Engineer: The target is [Ribosomal protein bS18]-alanine N-acetyltransferase from Bacillota.

Target sequence: MKRGRLMADIIIAPMTSGQVEAVAAIEKECFSTPWSNKAFSDAVESELYAYITAIAGEDGTVAGYAGMQVVLDEAEITNIAVAAPYRKRGIAVKLLEGLEMICRKKNVKYLHLEVRESNTAARSLYGKMGFEIDGIRKSFYQKPTENAVLMTKVL

Starting binder: MDEELKELLKLFKRLVKLFKKELKKSKLDSDEAQKFLEEFVKDMKEKLSEAFKEIDKEEDDDKKSKKEFRLFRREFFRIFKEEYEKFKKKVLQ

This is the structural model for those sequences.
């Protein structure tokens, strides 16, 4: 019964301070240079950040999260990740759509991200969602060192 | 090309104003706040000067010029973000 339950019930909501530990655990699994618990706590408290979670099940299990820094009419996606058991179910798309909704409410005109040059799956997804390549930032990522592809969606 | 550089200058001024507002919310004393502001303004001025040189060179390629303009806008926001994180670390220590 696990698969039916997990697939049926995903809710996108603002991240709460009580979810920080779960979000940081997913971050550590997904990234070689992960944000700390403190960084997420600080982001939840900051007016310059907007963070959301994807919630699975009745008990509030965090299946994924995404966040951005919003400055004037610009937003920069800082993190987006989906926990391994929940991947390939459209949750990343739902999280990106949630960020876009917040951007429209805040009158943001430019939504930016960076992505590892080698991450062809993420780049393809972002392209399909209307992000265009702006350029490359050399040696932006570490462990391993890698270029970032810079992408922007005009809202 | 003049319109793109004018927009970068307007962005520069708006980001300085926003950064000043954020510094006033902090518990930093006025000397520390001024130091963060001065470094931010210096970094922004360097990027603005760089933008004048690069955008002016590419007057014959409108698509490429718009791409360079967006990259300079992103660098301004990156500088803001970096300086914001520095003072946040100082305040939250």
């Amino acid at each position: 019964m696990k698969r039916g339950r997990l697939m049926a019930d995903i809710i996108i909501a603002p991240m709460t301070s009580g979810q920080v530990e779960a979000v940081a655990a997913i971050e550590k699994e997904c990234f070689s240079t992960p944000w700390s618990n403190k960084a997420f706590s600080d982001a939840v408290e900051s007016e310059l950040y907007a963070y959301i979670t994807a919630i699975a099940g009745e008990d509030g299990t965090v299946a994924g999260y995404a966040g951005m820094q919003v400055v004037l009419d610009e937003a920069e996606i800082t993190n987006i990740a989906v926990a391994a058991p929940y991947r390939k179910r459209g949750i990343a798309v739902k999280l990106l759509e949630g960020l876009e909704m917040i951007c429209r409410k805040k009158n943001v005109k430019y939504l930016h991200l960076e992505v590892r040059e080698s991450n062809t799956a993420a780049r393809s997804l972002y392209g399909k969602m209307g992000f265009e390549i702006d350029g490359i930032r050399k040696s932006f990522y570490q462990k391993p060192t890698e270029n970032a592809v810079l992408m922007t969606k005009v809202l | 090309m003049d319109e793109e550089l004018k927009e970068l200058l307007k962005l520069f001024k708006r980001l300085v104003k926003l950064f000043k507002k954020e510094l006033k919310k902090s518990k930093l004393d006025s000397d520390e706040a001024q130091k963060f502001l001065e470094e931010f303004v210096k970094d922004m001025k360097e990027k603005l000067s760089e933008a004048f040189k690069e955008i002016d060179k590419e007057e014959d390629d409108d698509k490429k010029s718009k791409k360079e303009f967006r990259l300079f806008r992103r660098e301004f926001f990156r500088i803001f973000k970096e300086e914001y994180e520095k003072f946040k670390k100082k305040v939250l220590q």

Analyst: All the structures and outcomes here are computed predictions of the interface, with nothing measured.

Engineer: What does L18→A do in the binder's first helix?

Analyst: Predicted affinity is much lower. L18 only grazes the target's V71, yet with alanine the binder has no reliable placement. So small a contact doesn't explain the loss; the leucine may help hold the binder's helices together.

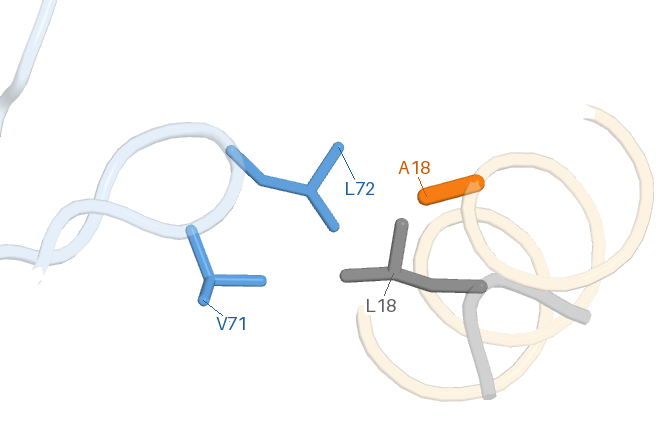
L18→A near target V71 and L72, with the old side chain gray, the new one orange and target residues blue. Dashes in these pictures mark polar contacts in a single prediction; the text counts only contacts that most of the models share.

Engineer: And R74→Q, in the third helix?

Analyst: That also gives much lower predicted affinity. The binder's R74 forms salt bridges with target E76, E114 and D134, lies against H112 and L150, and hydrogen-bonds to the backbone of L113 and M151. Glutamine leaves the pose uncertain, probably because this shorter, neutral, polar side chain replaces neither the salt bridges nor the packing.

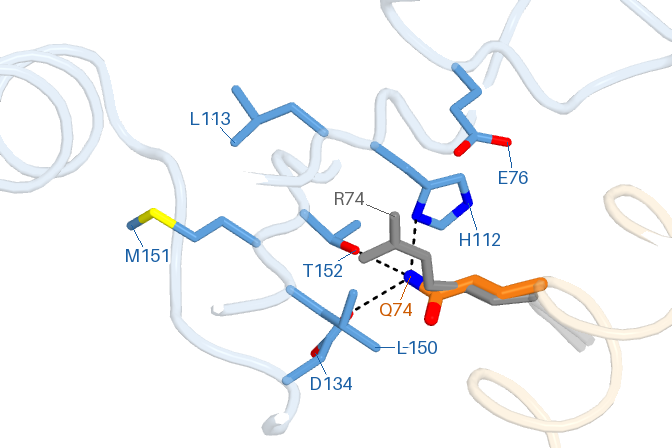
R74→Q among target E76, H112, D134 and L150.

Engineer: What about F77→L, further along that helix?

Analyst: Predicted affinity is lower. The binder's F77 rests on target V71, L72 and E74, whereas the leucine variant has no dependable pose. Leucine is still hydrophobic, which suggests that the ring's size and flat shape matter.

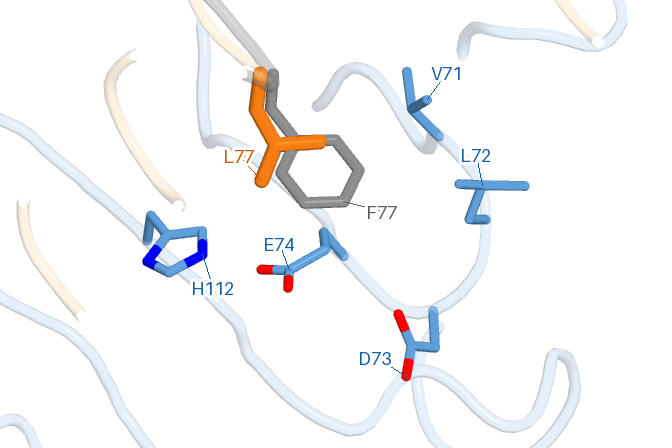
F77→L beside target V71, L72 and E74.

Engineer: Suppose the swap is R73→E.

Analyst: The predicted affinity is far lower. The binder's R73 pairs with the target's acidic D73 and E74 and leans on Y110. Glutamate presumably turns that attraction into repulsion, and no clear binding position emerges.

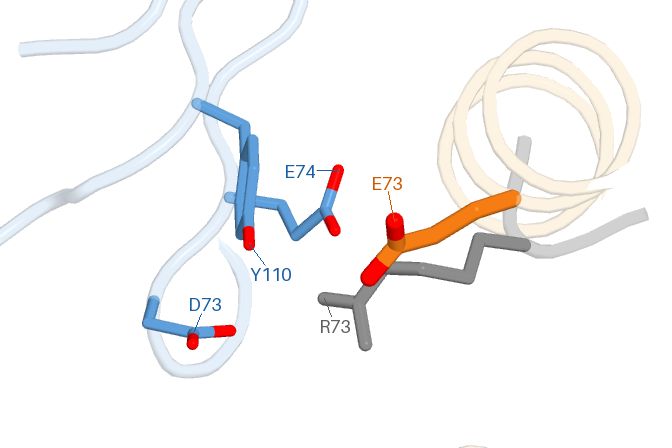
R73→E, overlaid on the earlier pose, with target D73, E74 and Y110.

Engineer: How does K81→V fare?

Analyst: Predicted affinity is higher, making this the current lead. In the third helix, K81 touches target Q69; valine keeps that contact and adds target L48. The binder's F77 also reaches Q69, and its R74 gains a hydrogen bond to H112, though it now sits near the positive R137. A compact hydrophobic side chain seems to suit this spot better than a long, charged one.

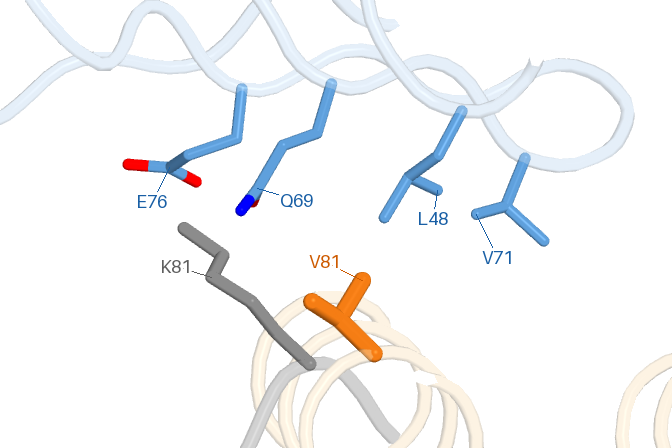
K81→V next to target L48 and Q69.

Engineer: On that lead, what do R14→P, R70→A, R73→A and F77→L do together?

Analyst: They leave predicted affinity much lower, with no settled pose. In the lead, binder R14 touches target L72, R70 pairs with D134, and R73 pairs with D73 and E74. These swaps remove those charges and the F77 ring, and put a proline in the first helix. Any of them could contribute.

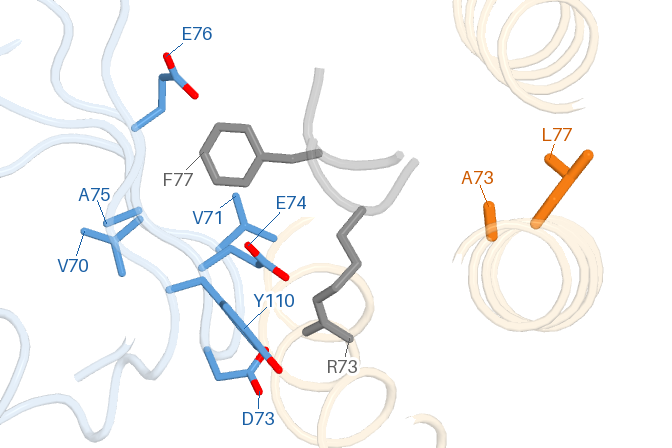
F77→L and R73→A, overlaid on the earlier pose, near target V71, D73, E74 and Y110.

Engineer: What about K25→Y, F69→N, F77→Y and R78→W?

Analyst: Again predicted affinity is far lower, and the placement is uncertain. Binder K25 and F69 only brush target E47 and Y110 respectively, while R78 sits near the like-charged R137. F77 fits against target Q69, V71, E74, A75 and E76, where an extra hydroxyl might be awkward, but this round can't single out a cause.

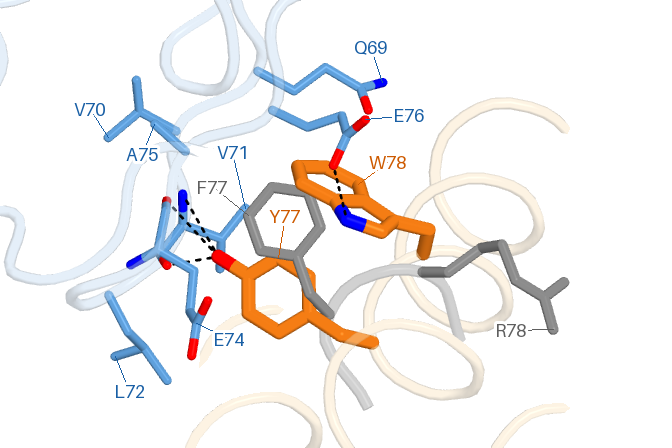
F77→Y and R78→W with target Q69, V71, E74 and E76.

Engineer: Next is a round with L71→P, R73→E, R74→D and F80→V.

Analyst: Much lower predicted affinity, and no convincing pose. Both binder arginines become acids where they had faced the target's acids. L71, which rests on target D134, becomes a helix-disrupting proline, and F80 loses the ring that meets target V71. Repulsion and a distorted helix are both plausible.

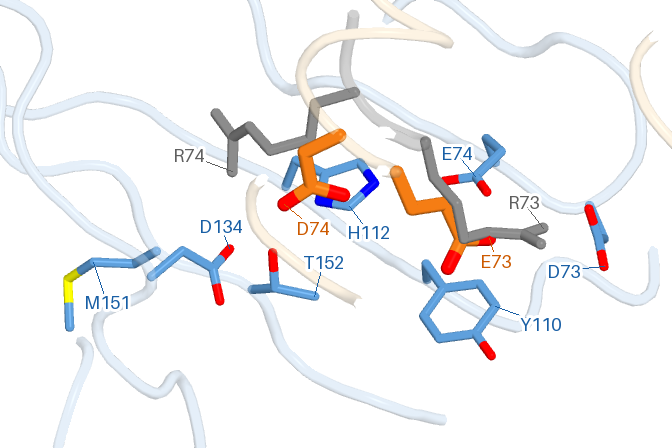
R74→D and R73→E, overlaid on the earlier pose, near target D73, E74, H112 and D134.

Engineer: And L11→K, E22→K, R74→Y and E85→H?

Analyst: Predicted affinity is higher, so all four carry into the current lead. The binder's Y74 gives up arginine's salt bridges but hydrogen-bonds to target E76 and E114 and packs against E76 and H112. Where E85 touched target L48, H85 hydrogen-bonds to Y49 and Q69 and lies against Y49. Neither new lysine in the first helix holds a lasting contact.

The pose also shifts. Binder L15 and L18 leave target L72, and V81 leaves target L48. The binder's second helix moves in, with K45 on target V71 and its own L48 and F52 on L72. The gain can't be assigned to any one swap.

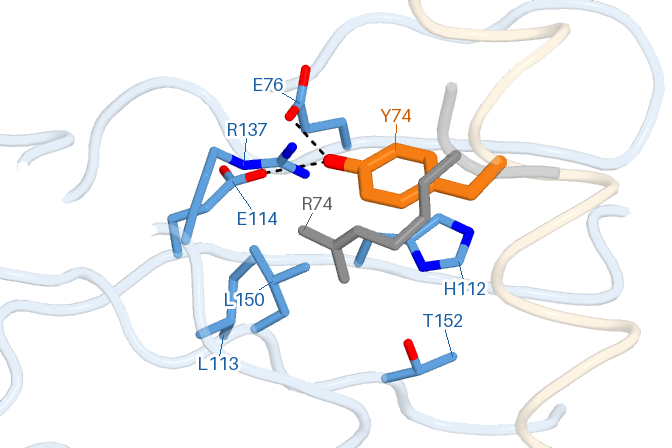
R74→Y among target E76, H112, E114 and R137.

Engineer: From there, what happens with F52→Y, R70→I, L71→F and Y74→F?

Analyst: Predicted affinity ends up much lower. Binder Y52 keeps the contacts with target L72 and E74, and F71 moves from D134 to L150. I70 still touches Y110 but lacks arginine's salt bridges to E132 and D134. F74 packs without tyrosine's hydrogen bonds, and binder R78 loses its salt bridges to E76 and E114. Leaving so many target acids unpartnered may be the cost, though no swap is isolated.

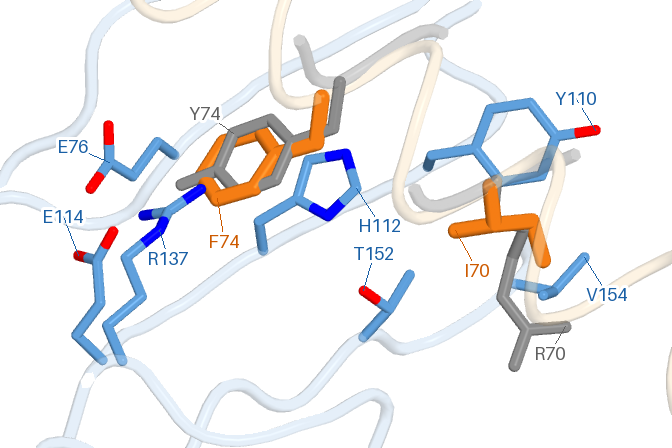
Y74→F and R70→I near target E76, Y110, H112 and E114.

Engineer: What of the binder swaps L48→Y, S65→Q, Y74→L and F77→L?

Analyst: This set has far lower predicted affinity and no well-defined pose. It enlarges the residue resting on target L72, alters a loop residue with no stable contact, and removes the rings at binder positions 74 and 77. F77→L is a suspect, since it lowers predicted affinity by itself in the starting design.

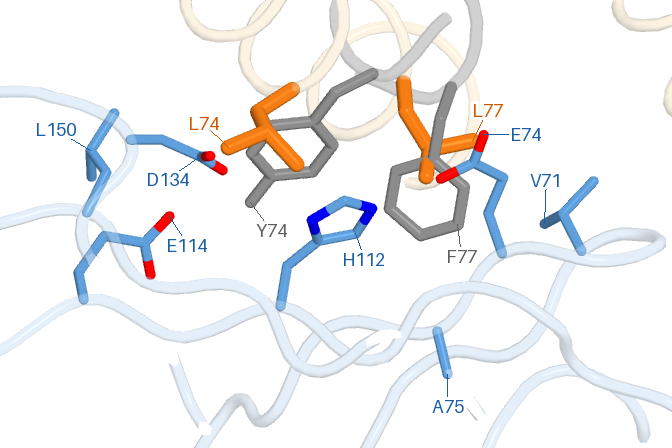
Y74→L and F77→L with target V71, E74, H112 and E114.

Engineer: How about R73→Q alone?

Analyst: Predicted affinity is much lower. Glutamine still touches target Y110 and hydrogen-bonds to E74, but the salt bridges from this position to D73 and E74 are gone. Binder K45 pairs with those acids instead, leaving target V71, and binder L48 and F52 come off L72, which V41 now touches. Together with R73→E, this suggests that position 73 needs a positive charge.

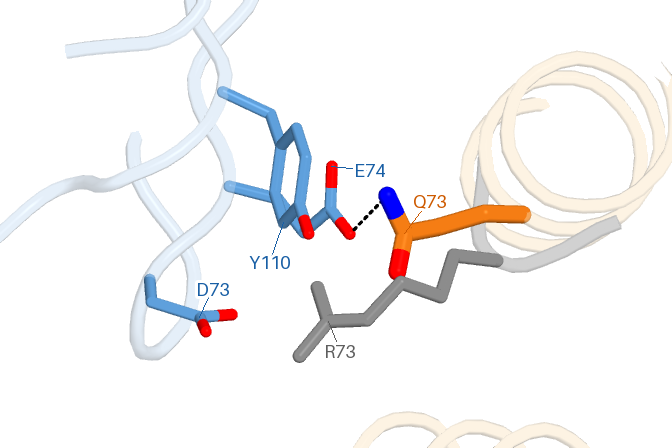
R73→Q facing target D73, E74 and Y110.

Engineer: And Y74→L by itself?

Analyst: Predicted affinity is about the same, and the lead keeps tyrosine. Leucine loses the hydrogen bonds to target E76 and E114 but packs on H112 and L150. In this pose, hydrophobic packing apparently suffices. The earlier loss in the set containing Y74→L therefore probably comes from the other swaps or their combination.

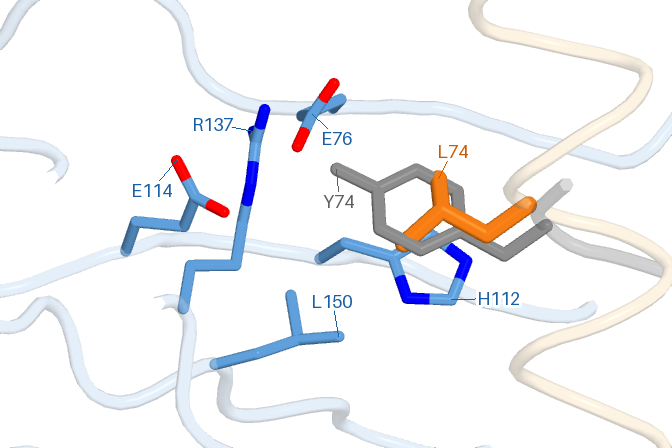
Y74→L beside target E76, H112, E114 and L150.

Engineer: What does R78→E do?

Analyst: It leaves predicted affinity essentially unchanged, so R78 stays. The binder's arginine pairs with target E76 and E114 but sits near R137. Glutamate pairs with R137 but sits near E114, and binder Y74 gains a contact with R137. On this patch of mixed charge, either sign seems to bring both attraction and repulsion.

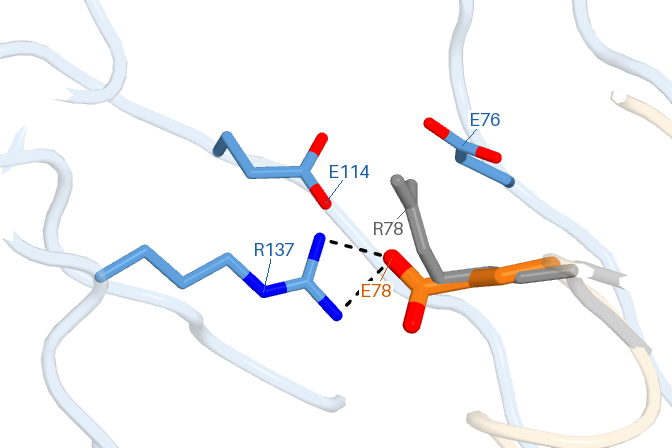
R78→E among target E76, E114 and R137.

Engineer: What happens with F80→K?

Analyst: Predicted affinity is far lower. The binder's F80, in the third helix, covers target V71, and lysine gives no trustworthy pose. A flexible, charged side chain is probably a poor partner for that hydrophobic surface.

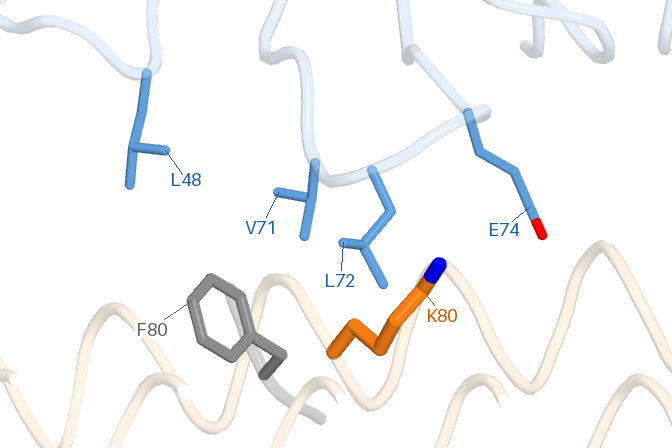
F80→K near target L48, V71 and L72.

Engineer: And F80→T?

Analyst: Threonine gives much lower predicted affinity too, with the placement again unresolved. It is uncharged, so charge alone can't explain both results. What both swaps remove is the large hydrophobic ring, which likely matters for covering target V71 and perhaps for the binder's own core.

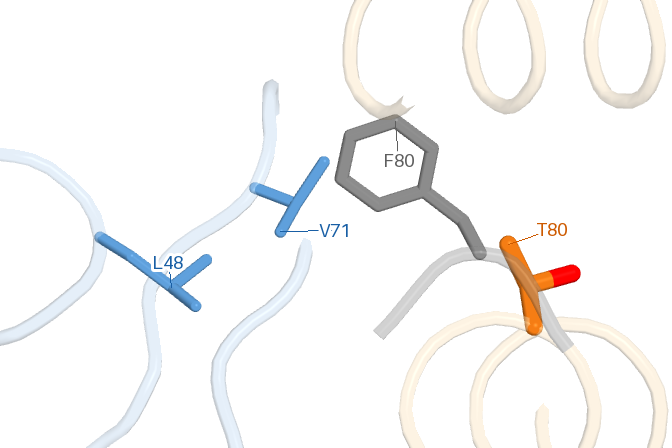
F80→T near target L48 and V71.

Engineer: What about E58→A, in the second helix?

Analyst: Predicted affinity is higher, and the swap joins the current lead. Neither glutamate nor alanine keeps a contact with the target, so contacts don't explain it. Alanine might steady the binder's helix, but that is conjecture.

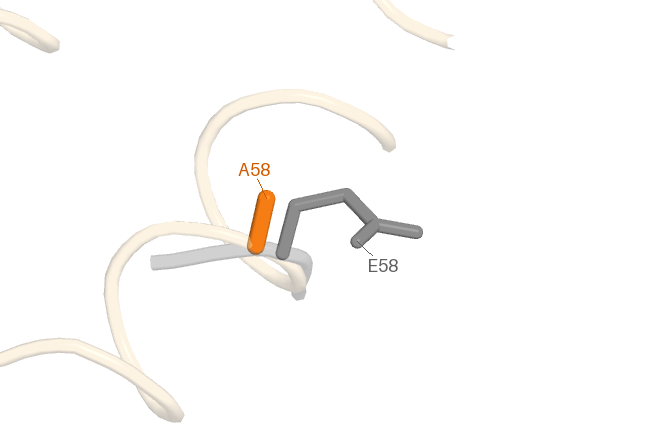
E58→A, with no target residue close enough to be drawn.

Engineer: And F77→A?

Analyst: Predicted affinity is much lower. The binder's F77 spans target Q69, V71, E74, A75 and E76, while alanine reaches only E74. Binder K45 also loses its contact with V71. As with leucine, the smaller side chain seems unable to fill the ring's place.

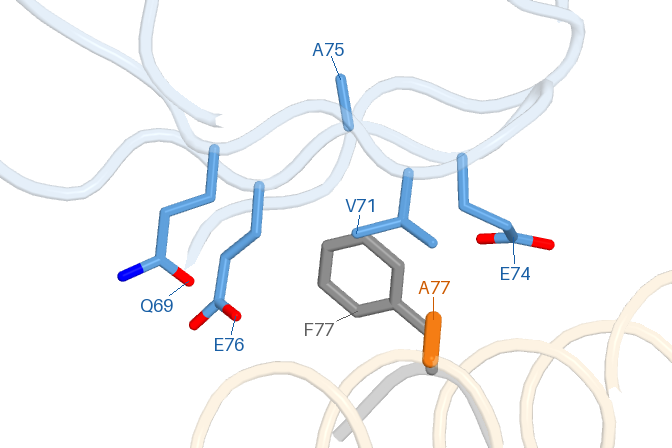
F77→A against target Q69, V71, E74, A75 and E76.

Engineer: Which design comes out best overall?

Analyst: The one carrying L11→K, E22→K, E58→A, R74→Y, K81→V and E85→H. Its predicted affinity is far higher than the starting binder's, and its interface is modelled with confidence.

Final binder: MDEELKELLKKFKRLVKLFKKKLKKSKLDSDEAQKFLEEFVKDMKEKLSEAFKEIDKAEDDDKKSKKEFRLFRYEFFRIFVEEYHKFKKKVLQ

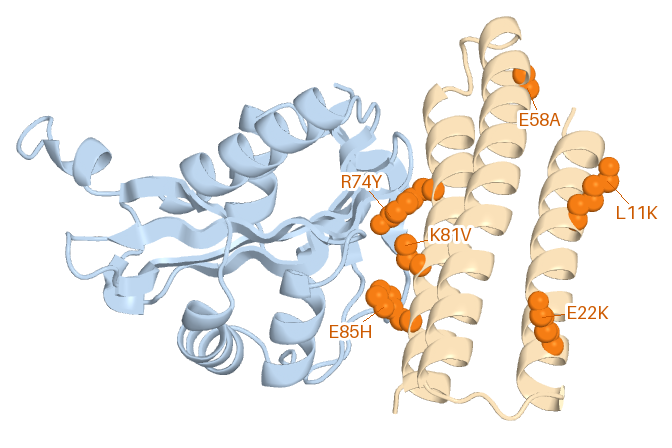
The whole final complex, with the target pale blue, the binder pale orange and side chains that differ from the start as orange spheres.

Engineer: So what does this target want from a binder?

Analyst: The predictions favor a helix laid across the target's strands, with hydrophobic packing flanked by charge pairs. The clearest preferences are for phenylalanine at binder position 77, against target Q69, V71 and E74 to E76, phenylalanine at 80, over V71, and arginine at 73, facing D73 and E74.

Binder position 74 needs to pack on target H112: arginine does so with salt bridges in the starting pose, and tyrosine or leucine serves in the later one. Valine is favored over lysine at 81, by target Q69, while 78 accepts either charge. The best design also pairs binder R70 with target E132 and D134, sets H85 against Y49 and Q69, and covers L72 with its own L48 and F52, though none of these is tested alone.

The predictions argue against shrinking either phenylalanine, putting a charge at binder position 80, or neutralizing or reversing R73. In the starting design they also disfavor glutamine at 74 and trimming L18, even though that leucine has little contact with the target.